The target was the bacterial DNA transformation protein TfoX.

Target sequence: MIKGSMDMNEQQFFDYVTKFGAYQKRSMFGGIGLFQHDAMYVLVSEDRIFVRGGEELDPELLALGCEKYRHVKKQTTATVNYYDITELYEQHHPELDSIIERSIQFSVNQREFQRSAASRRLRDLPNMQLTLERMVKKAGIDDVETFMSLGAPEVFNKVRQAYGSDVDVKLLWKFAGAIEGIHWKLLQEPRKRQLLESCQQR

Starting minibinder sequence: MKLEFNLSVQELYELLNTFRANRGLSYDQERVSWDFLDMVISKKHGEESDVSLSDFDDDELEFIEKLSKFFEAFE

Here is the predicted structure of the unmutated complex.
């Protein structure tokens, strides 16, 4: 019964990490990725548990003997900033809770840094190009801070007022993804429905 | 320049995040990285991207090549 044994070990770890907050599981790199606020912080693959490192966390994980994740493919080996914490988990290492908490914080902070607006242009946001920047500016929205504060439904409605009601709904997805710091094709269907409802309540 | 990878959209996005986390990218490099991701995702879906390789200068193309090689290593 190979499936049951493997699933039970993974379920114990998944139960353990719930204390760090609600998360989503997604298929990643042949394993299971754990996400908070769309930021991945754990990879479970081939009975090993990997945590995403960070600048200060990297030397700490290395000092504890944690090895970086290796993705071996053909004649090359690639590494990413993920560290094997399986032994730390199995030993109930006293630092593990702090490591996971800081991994989450670093991953979320990277996304907040990507959203930092002070000197950024609209065209520098995800999904935005020069054409969309021009469109949004013609609709009266001149900078990233205003764009972020209005939100995607309001920006889309202002663009519709400036360009006509036949504007492609993909722009709503692109604006929402830009605000959320993701490519618009990563928006989930319930979120898209929510965005449409927000546009219609005007 | 390789723009096709056997990787999911979520995998492509996480790889981009990992690439950026340890490199201290300029705002222009961050813009170029988003354009690269859009070209890759568009090609994955058989769609045209709003940008093409001809839109970039030599320094930007060199940066895109680094991204492409990084993604290829995880394919």

All structures and binding effects described here were predicted by a model, not measured in experiments.

## Trial 1: N22F

N22F was predicted to strengthen binding over the starting design, and the variant became the parent, the running best on which further mutations were made. In binder helix 1, N22 had only grazed target D58 and N81. The phenylalanine settled against target M40, L43, Y69, V80 and Y82, and the binder shifted its pose. This largely hydrophobic patch probably suited an aromatic ring better than a small polar amide.

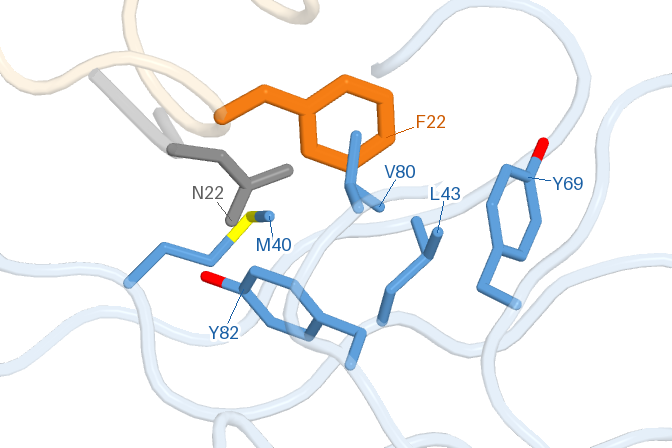
N22F, with the old binder laid onto the new pose, the old side chain in gray, the new one in orange, and target M40, L43, Y69, V80 and Y82 in blue. Each close-up shows one of several predicted models, with close polar atoms joined by dashes; the text goes by what most predictions agree on, which may be fewer bonds.

## Trial 2: R31N

R31N was strongly disfavored by the calculation and was dropped. In helix 2, R31 had rested against target R123, close to the like charge of target R121. Asparagine instead hydrogen-bonded to the backbone of target D124 and L125 and touched P126. The binder also moved, separating its V9 from target L186 and its Y13 from target G181 and I182. Those losses may have outweighed the new bonds and any relief of repulsion.

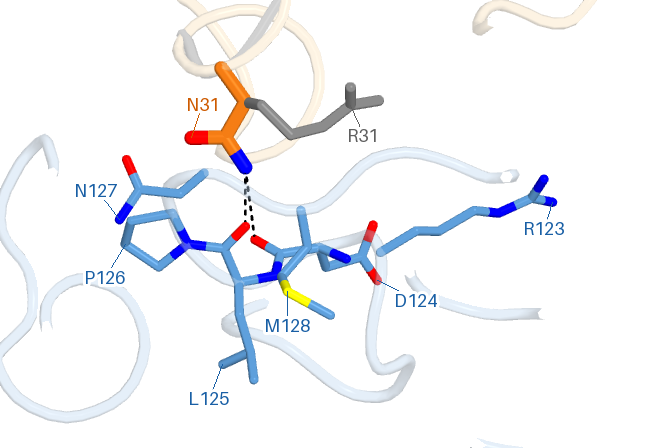
R31N beside target R123 through M128, with the old binder laid onto the new pose.

## Trial 3: Y27K

The Y27K variant was predicted to bind far worse, so the parent stayed. The helix 2 tyrosine had lain against target R115, S119, R120 and D124, whereas lysine contacted only target A118. Binder E14 and N17 also lost touch with target M28. The likely cost was trading a broad ring for a flexible, positive side chain in an arginine-rich region.

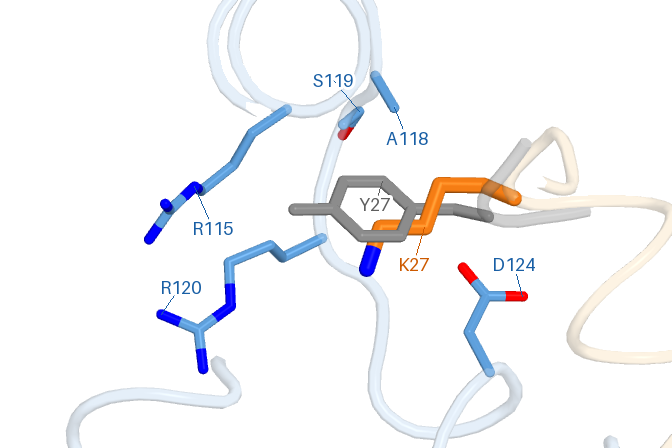
Y27K with target R115, A118, S119, R120 and D124.

## Trial 4: D28N

By the model, D28N made the design much less likely to bind, and it was not kept. In helix 2, D28 had formed a salt bridge with target R121 while sitting near the negative target D124. Asparagine hardly reached either. Since the two side chains are similar in size, the result suggested that attraction to R121 mattered more than repulsion from D124.

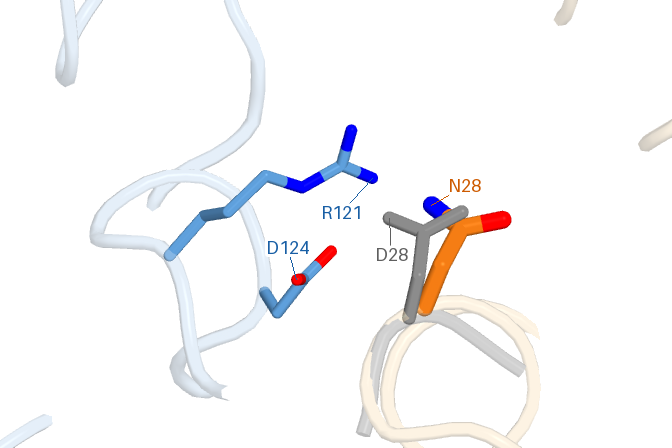
D28N near target R121 and D124, with the old binder superimposed on the new pose.

## Trial 5: Y13Q+R23H

Y13Q+R23H was predicted to strengthen binding greatly, and both helix 1 mutations were carried forward. Y13 had hydrogen-bonded to the backbone of target G181. Glutamine bonded to the backbone of target H183 instead and kept the contacts with I182 and L186. Binder position 23 stayed peripheral, with arginine brushing target Q114 and histidine brushing target R52, V80, Q110 and Q114.

Elsewhere, binder T18 gained contact with target M28 and F29, and binder F70 with target A78. The new hydrogen bond may have seated the helix better, but neither mutation was tested alone.

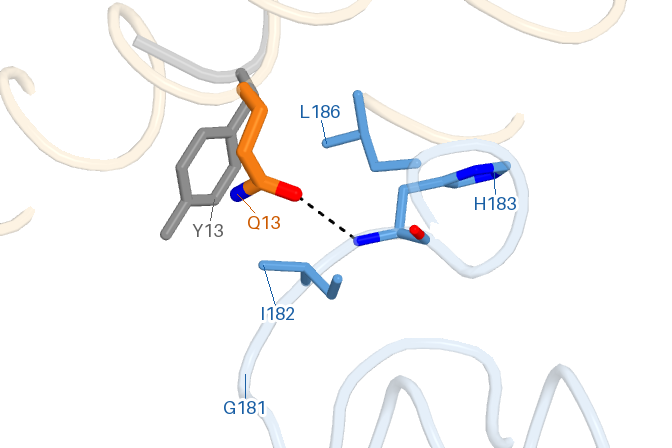
Y13Q with target G181, I182, H183 and L186.

## Trial 6: Q10R

Q10R left predicted binding about the same, and the parent was retained. Glutamine and arginine at this helix 1 position both only skimmed target L186, so the added length and charge apparently had little to act on.

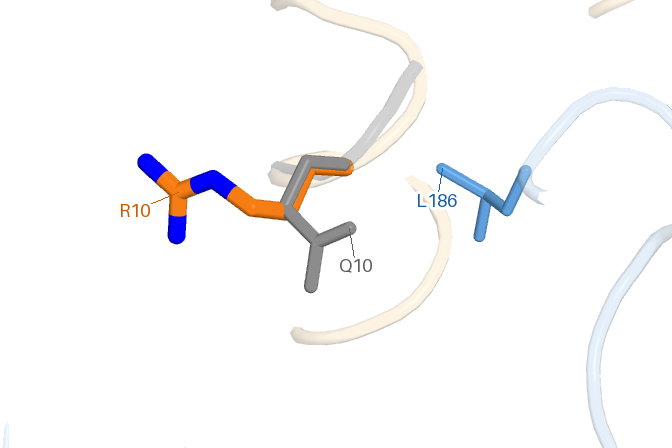
Q10R next to target L186.

## Trial 7: F22E

F22E was inferior by the score and was set aside. Glutamate kept contact with target V80 and hydrogen-bonded to target H71, but gave up the ring's contacts with target M40, L43, Y69 and Y82. Binder A21 also came away from target F35. A carboxylate is costly to remove from water and was probably a poor match for this nonpolar surface.

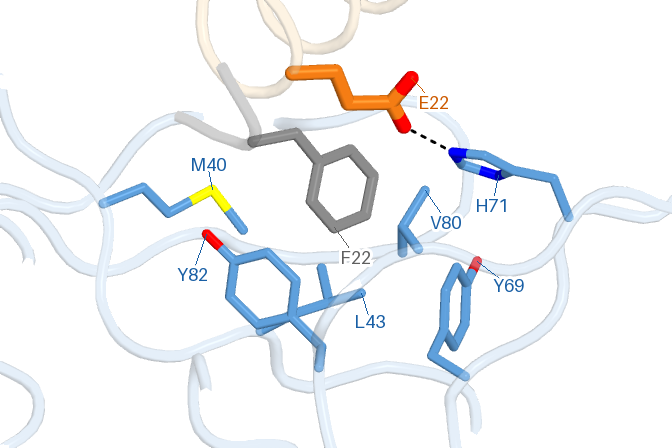
F22E among target M40, L43, Y69, H71, V80 and Y82.

## Trial 8: T18Y

The calculation disfavored T18Y, leaving the parent in place. In helix 1, T18 had touched target M28 and F29 and hydrogen-bonded to the F29 backbone. Tyrosine still touched both, but exchanged that bond for hydrogen bonds to target Y69 and H71. Meanwhile binder A21, F22 and F70 lost contact with target F35, L43 and A78, respectively. The larger side chain may have gained its contacts at its neighbors' expense.

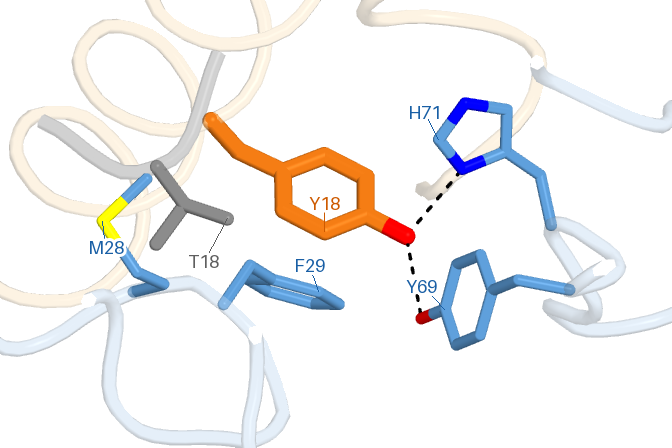
T18Y with target M28, F29, Y69 and H71.

## Trial 9: Y27L

Y27L was predicted to weaken binding and was not adopted. In this parent, Y27 lay against target R115, S119 and R120. Leucine kept R120 and reached target A118, but lost the other two. Because an uncharged replacement also fell short, lysine's charge was probably not the whole explanation in trial 3, and the ring's shape and reach seemed to matter.

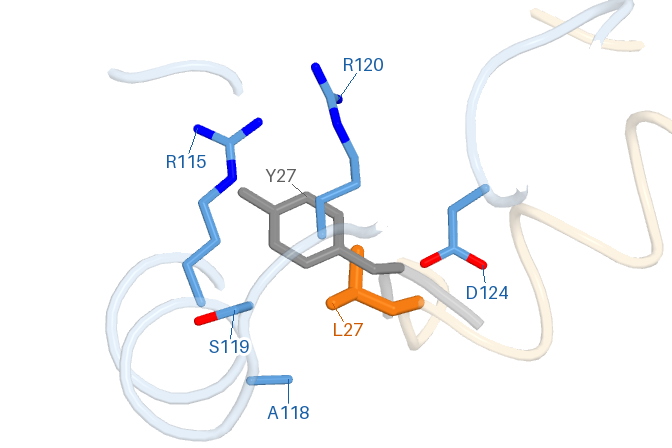
Y27L with target R115, A118, S119, R120 and D124.

## Trial 10: D35N

The D35N variant was predicted to bind better and became the parent. In helix 2, aspartate had made only glancing contact with target Q129, and asparagine was similarly marginal beside target M128 and Q129. The mutation removed a charge with little change in size, but the contacts did not explain the gain.

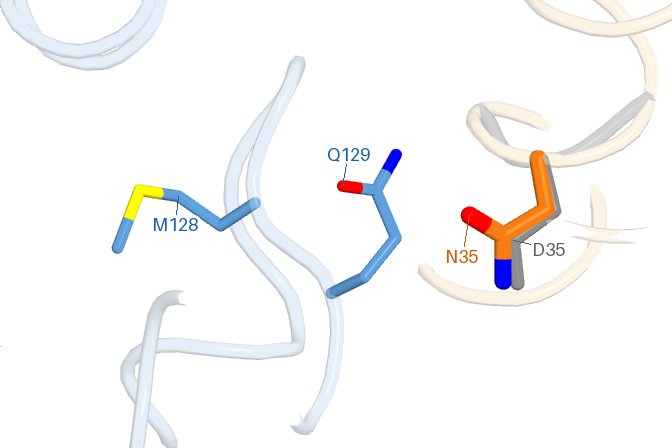
D35N beside target M128 and Q129.

## Trial 11: F22L+F74Y

With F22L+F74Y, the model found the design less likely to bind, and neither mutation was kept. Leucine held on to target M40, V80 and Y82 but not L43 or Y69. In helix 3, Y74 preserved the phenylalanine's contacts with target F29 and H71 and added a hydrogen bond to H71, while binder A73 lost its backbone bond to that residue. Binder F70 and E72 also parted from target A78 and T76. Either thinner coverage of the hydrophobic patch or the disturbance of helix 3 could have been responsible.

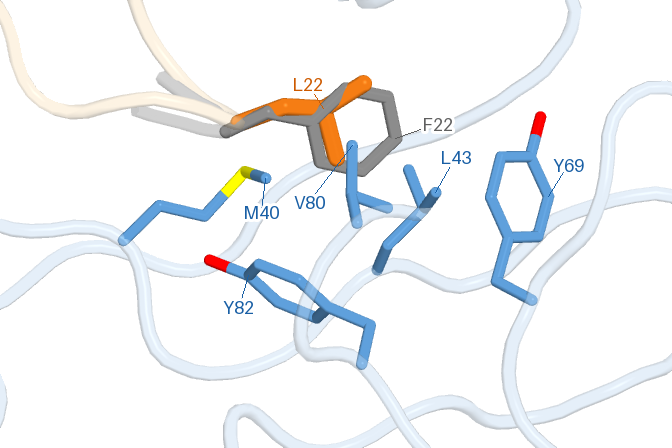
F22L against target M40, L43, Y69, V80 and Y82.

## Trial 12: D50T

D50T was about level with the parent by the score and was not carried forward. This binder loop position exchanged a salt bridge with target K174 for a hydrogen bond to target Q129, and binder N35 also bonded to Q129. The new bonds may have offset the loss, or the salt bridge may have contributed little.

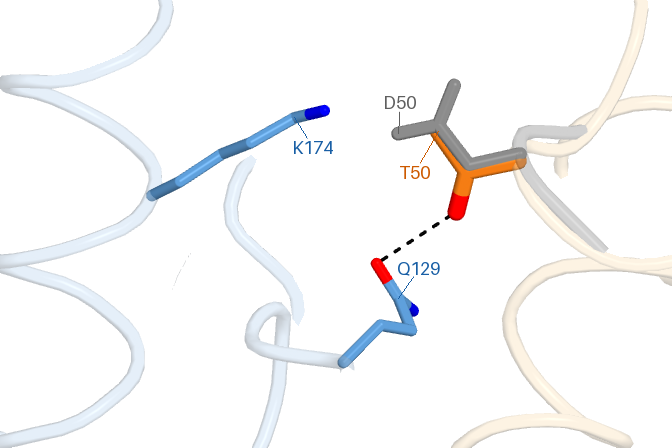
D50T with target Q129 and K174.

## Trial 13: E30G

The calculation was essentially indifferent to E30G, so the parent kept its glutamate. E30 in helix 2 had formed a salt bridge with target R111, whereas glycine made no lasting contact with the target. Unlike the pairing of binder D28 with target R121, this one appeared dispensable.

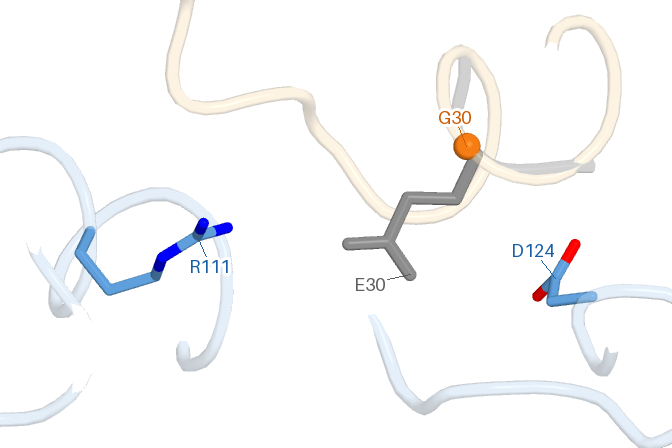
E30G near target R111 and D124.

## Trial 14: L37I+F70L

L37I+F70L was predicted to weaken binding sharply and was discarded. L37 in helix 2 had just reached target H183, and F70 in helix 3 had leaned on target A78. Neither replacement stayed in contact with the target. Binder E72 also left target T76, and binder A73 lost its backbone hydrogen bond to target H71. These conservative mutations may have altered how the binder's helices fitted together, though their effects could not be separated.

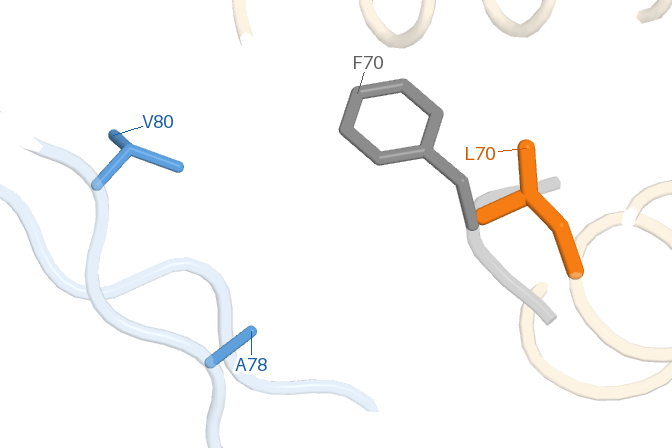
F70L with target A78 and V80.

## Trial 15: E11R+D38K

The double charge reversal E11R+D38K was far inferior by the score, and the parent stood. In helix 1, arginine touched target F29 as glutamate had. In helix 2, lysine lost the aspartate's hydrogen bond to target H183 and only grazed that residue and target Q129. Binder Q10, T18 and F22 also lost contact with target L186, M28 and Y69, respectively. The missing bond and the added positive charge facing a basic surface were both plausible causes, but neither mutation was isolated.

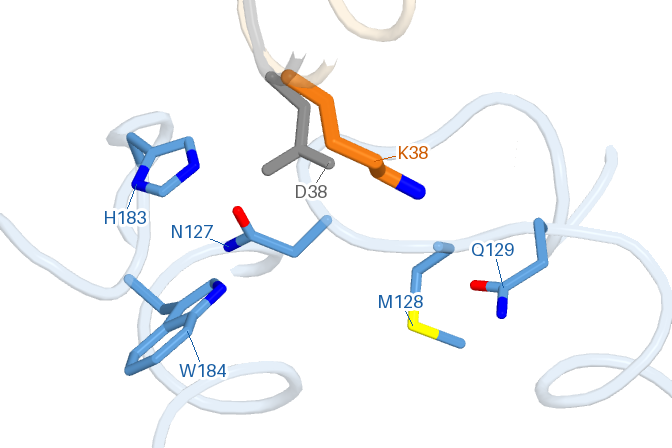
D38K with target N127, M128, Q129, H183 and W184.

## Trial 16: F22N+I41L

The F22N+I41L variant was predicted to bind much worse and was dropped. Asparagine withdrew from the hydrophobic patch, keeping only faint contact with target V80 and N81. In helix 2, leucine met target H183 and K185 as isoleucine had. The pose changed, and binder T18 lost its hydrogen bond to the backbone of target F29. Trial 1 pointed to the missing ring as the likelier cause, although I41L could have contributed.

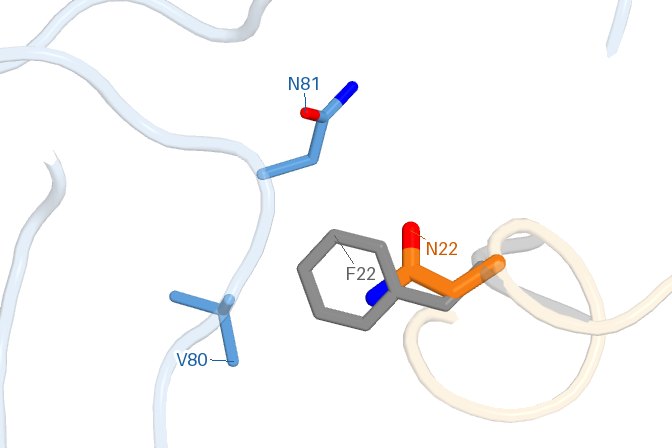
F22N near target V80 and N81, with the old binder laid onto the new pose.

## Trial 17: N35Y

N35Y was disfavored by the calculation, and asparagine was retained. Tyrosine pressed against target Q129, which asparagine had only skimmed, and binder R31 gained a salt bridge with target D124. These added contacts did not account for the decline. Together with trial 10, the result suggested a preference for a small, neutral side chain here.

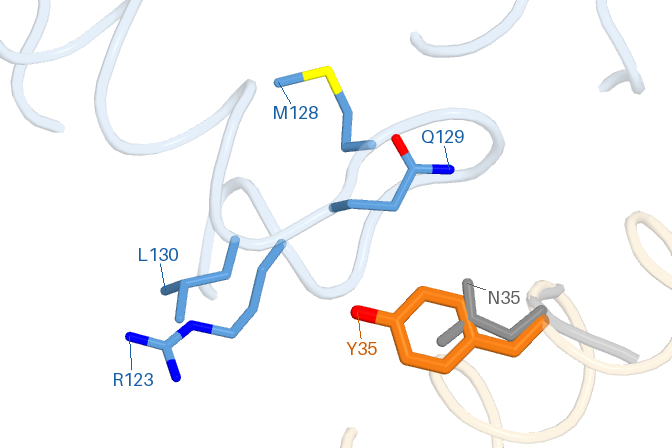
N35Y with target R123, M128, Q129 and L130.

## The best design

The best design was the parent established in trial 10, carrying Y13Q+N22F+R23H+D35N. It was predicted to bind far better than the start, and its interface was modelled with confidence.

Final sequence: MKLEFNLSVQELQELLNTFRAFHGLSYDQERVSWNFLDMVISKKHGEESDVSLSDFDDDELEFIEKLSKFFEAFE

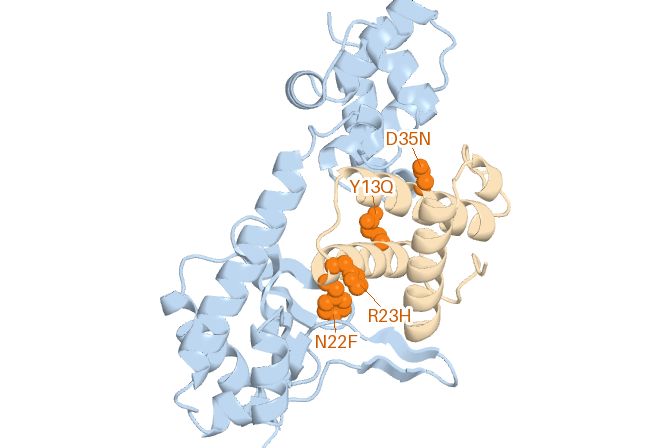
The whole final complex, with the target in pale blue, the binder in pale orange and the side chains that differ from the start as orange spheres.

## What TfoX wanted from a binder

In helix 1, the predictions favored phenylalanine at position 22, covering target M40, L43, Y69, V80 and Y82. At position 18 they preferred a compact threonine, bonded to the backbone of target F29, over tyrosine. Binder Q13, bonded to the backbone of target H183, was favored together with binder H23.

In helix 2, they favored tyrosine at 27 along target R115, S119 and R120, a negative charge at 28 facing target R121, arginine over asparagine at 31, and a small neutral amide at 35. Paired mutations gave less direct support for keeping binder E11, L37 and D38, and the helix 3 phenylalanines F70 and F74, which lay against target A78, F29 and H71. Binder positions 10, 30 and 50 each tolerated the one replacement tried.

The predictions argued against polar side chains at binder position 22, loss of the ring at 27 or the charge at 28, and bulky rings at 18 or 35, even where these brought new contacts.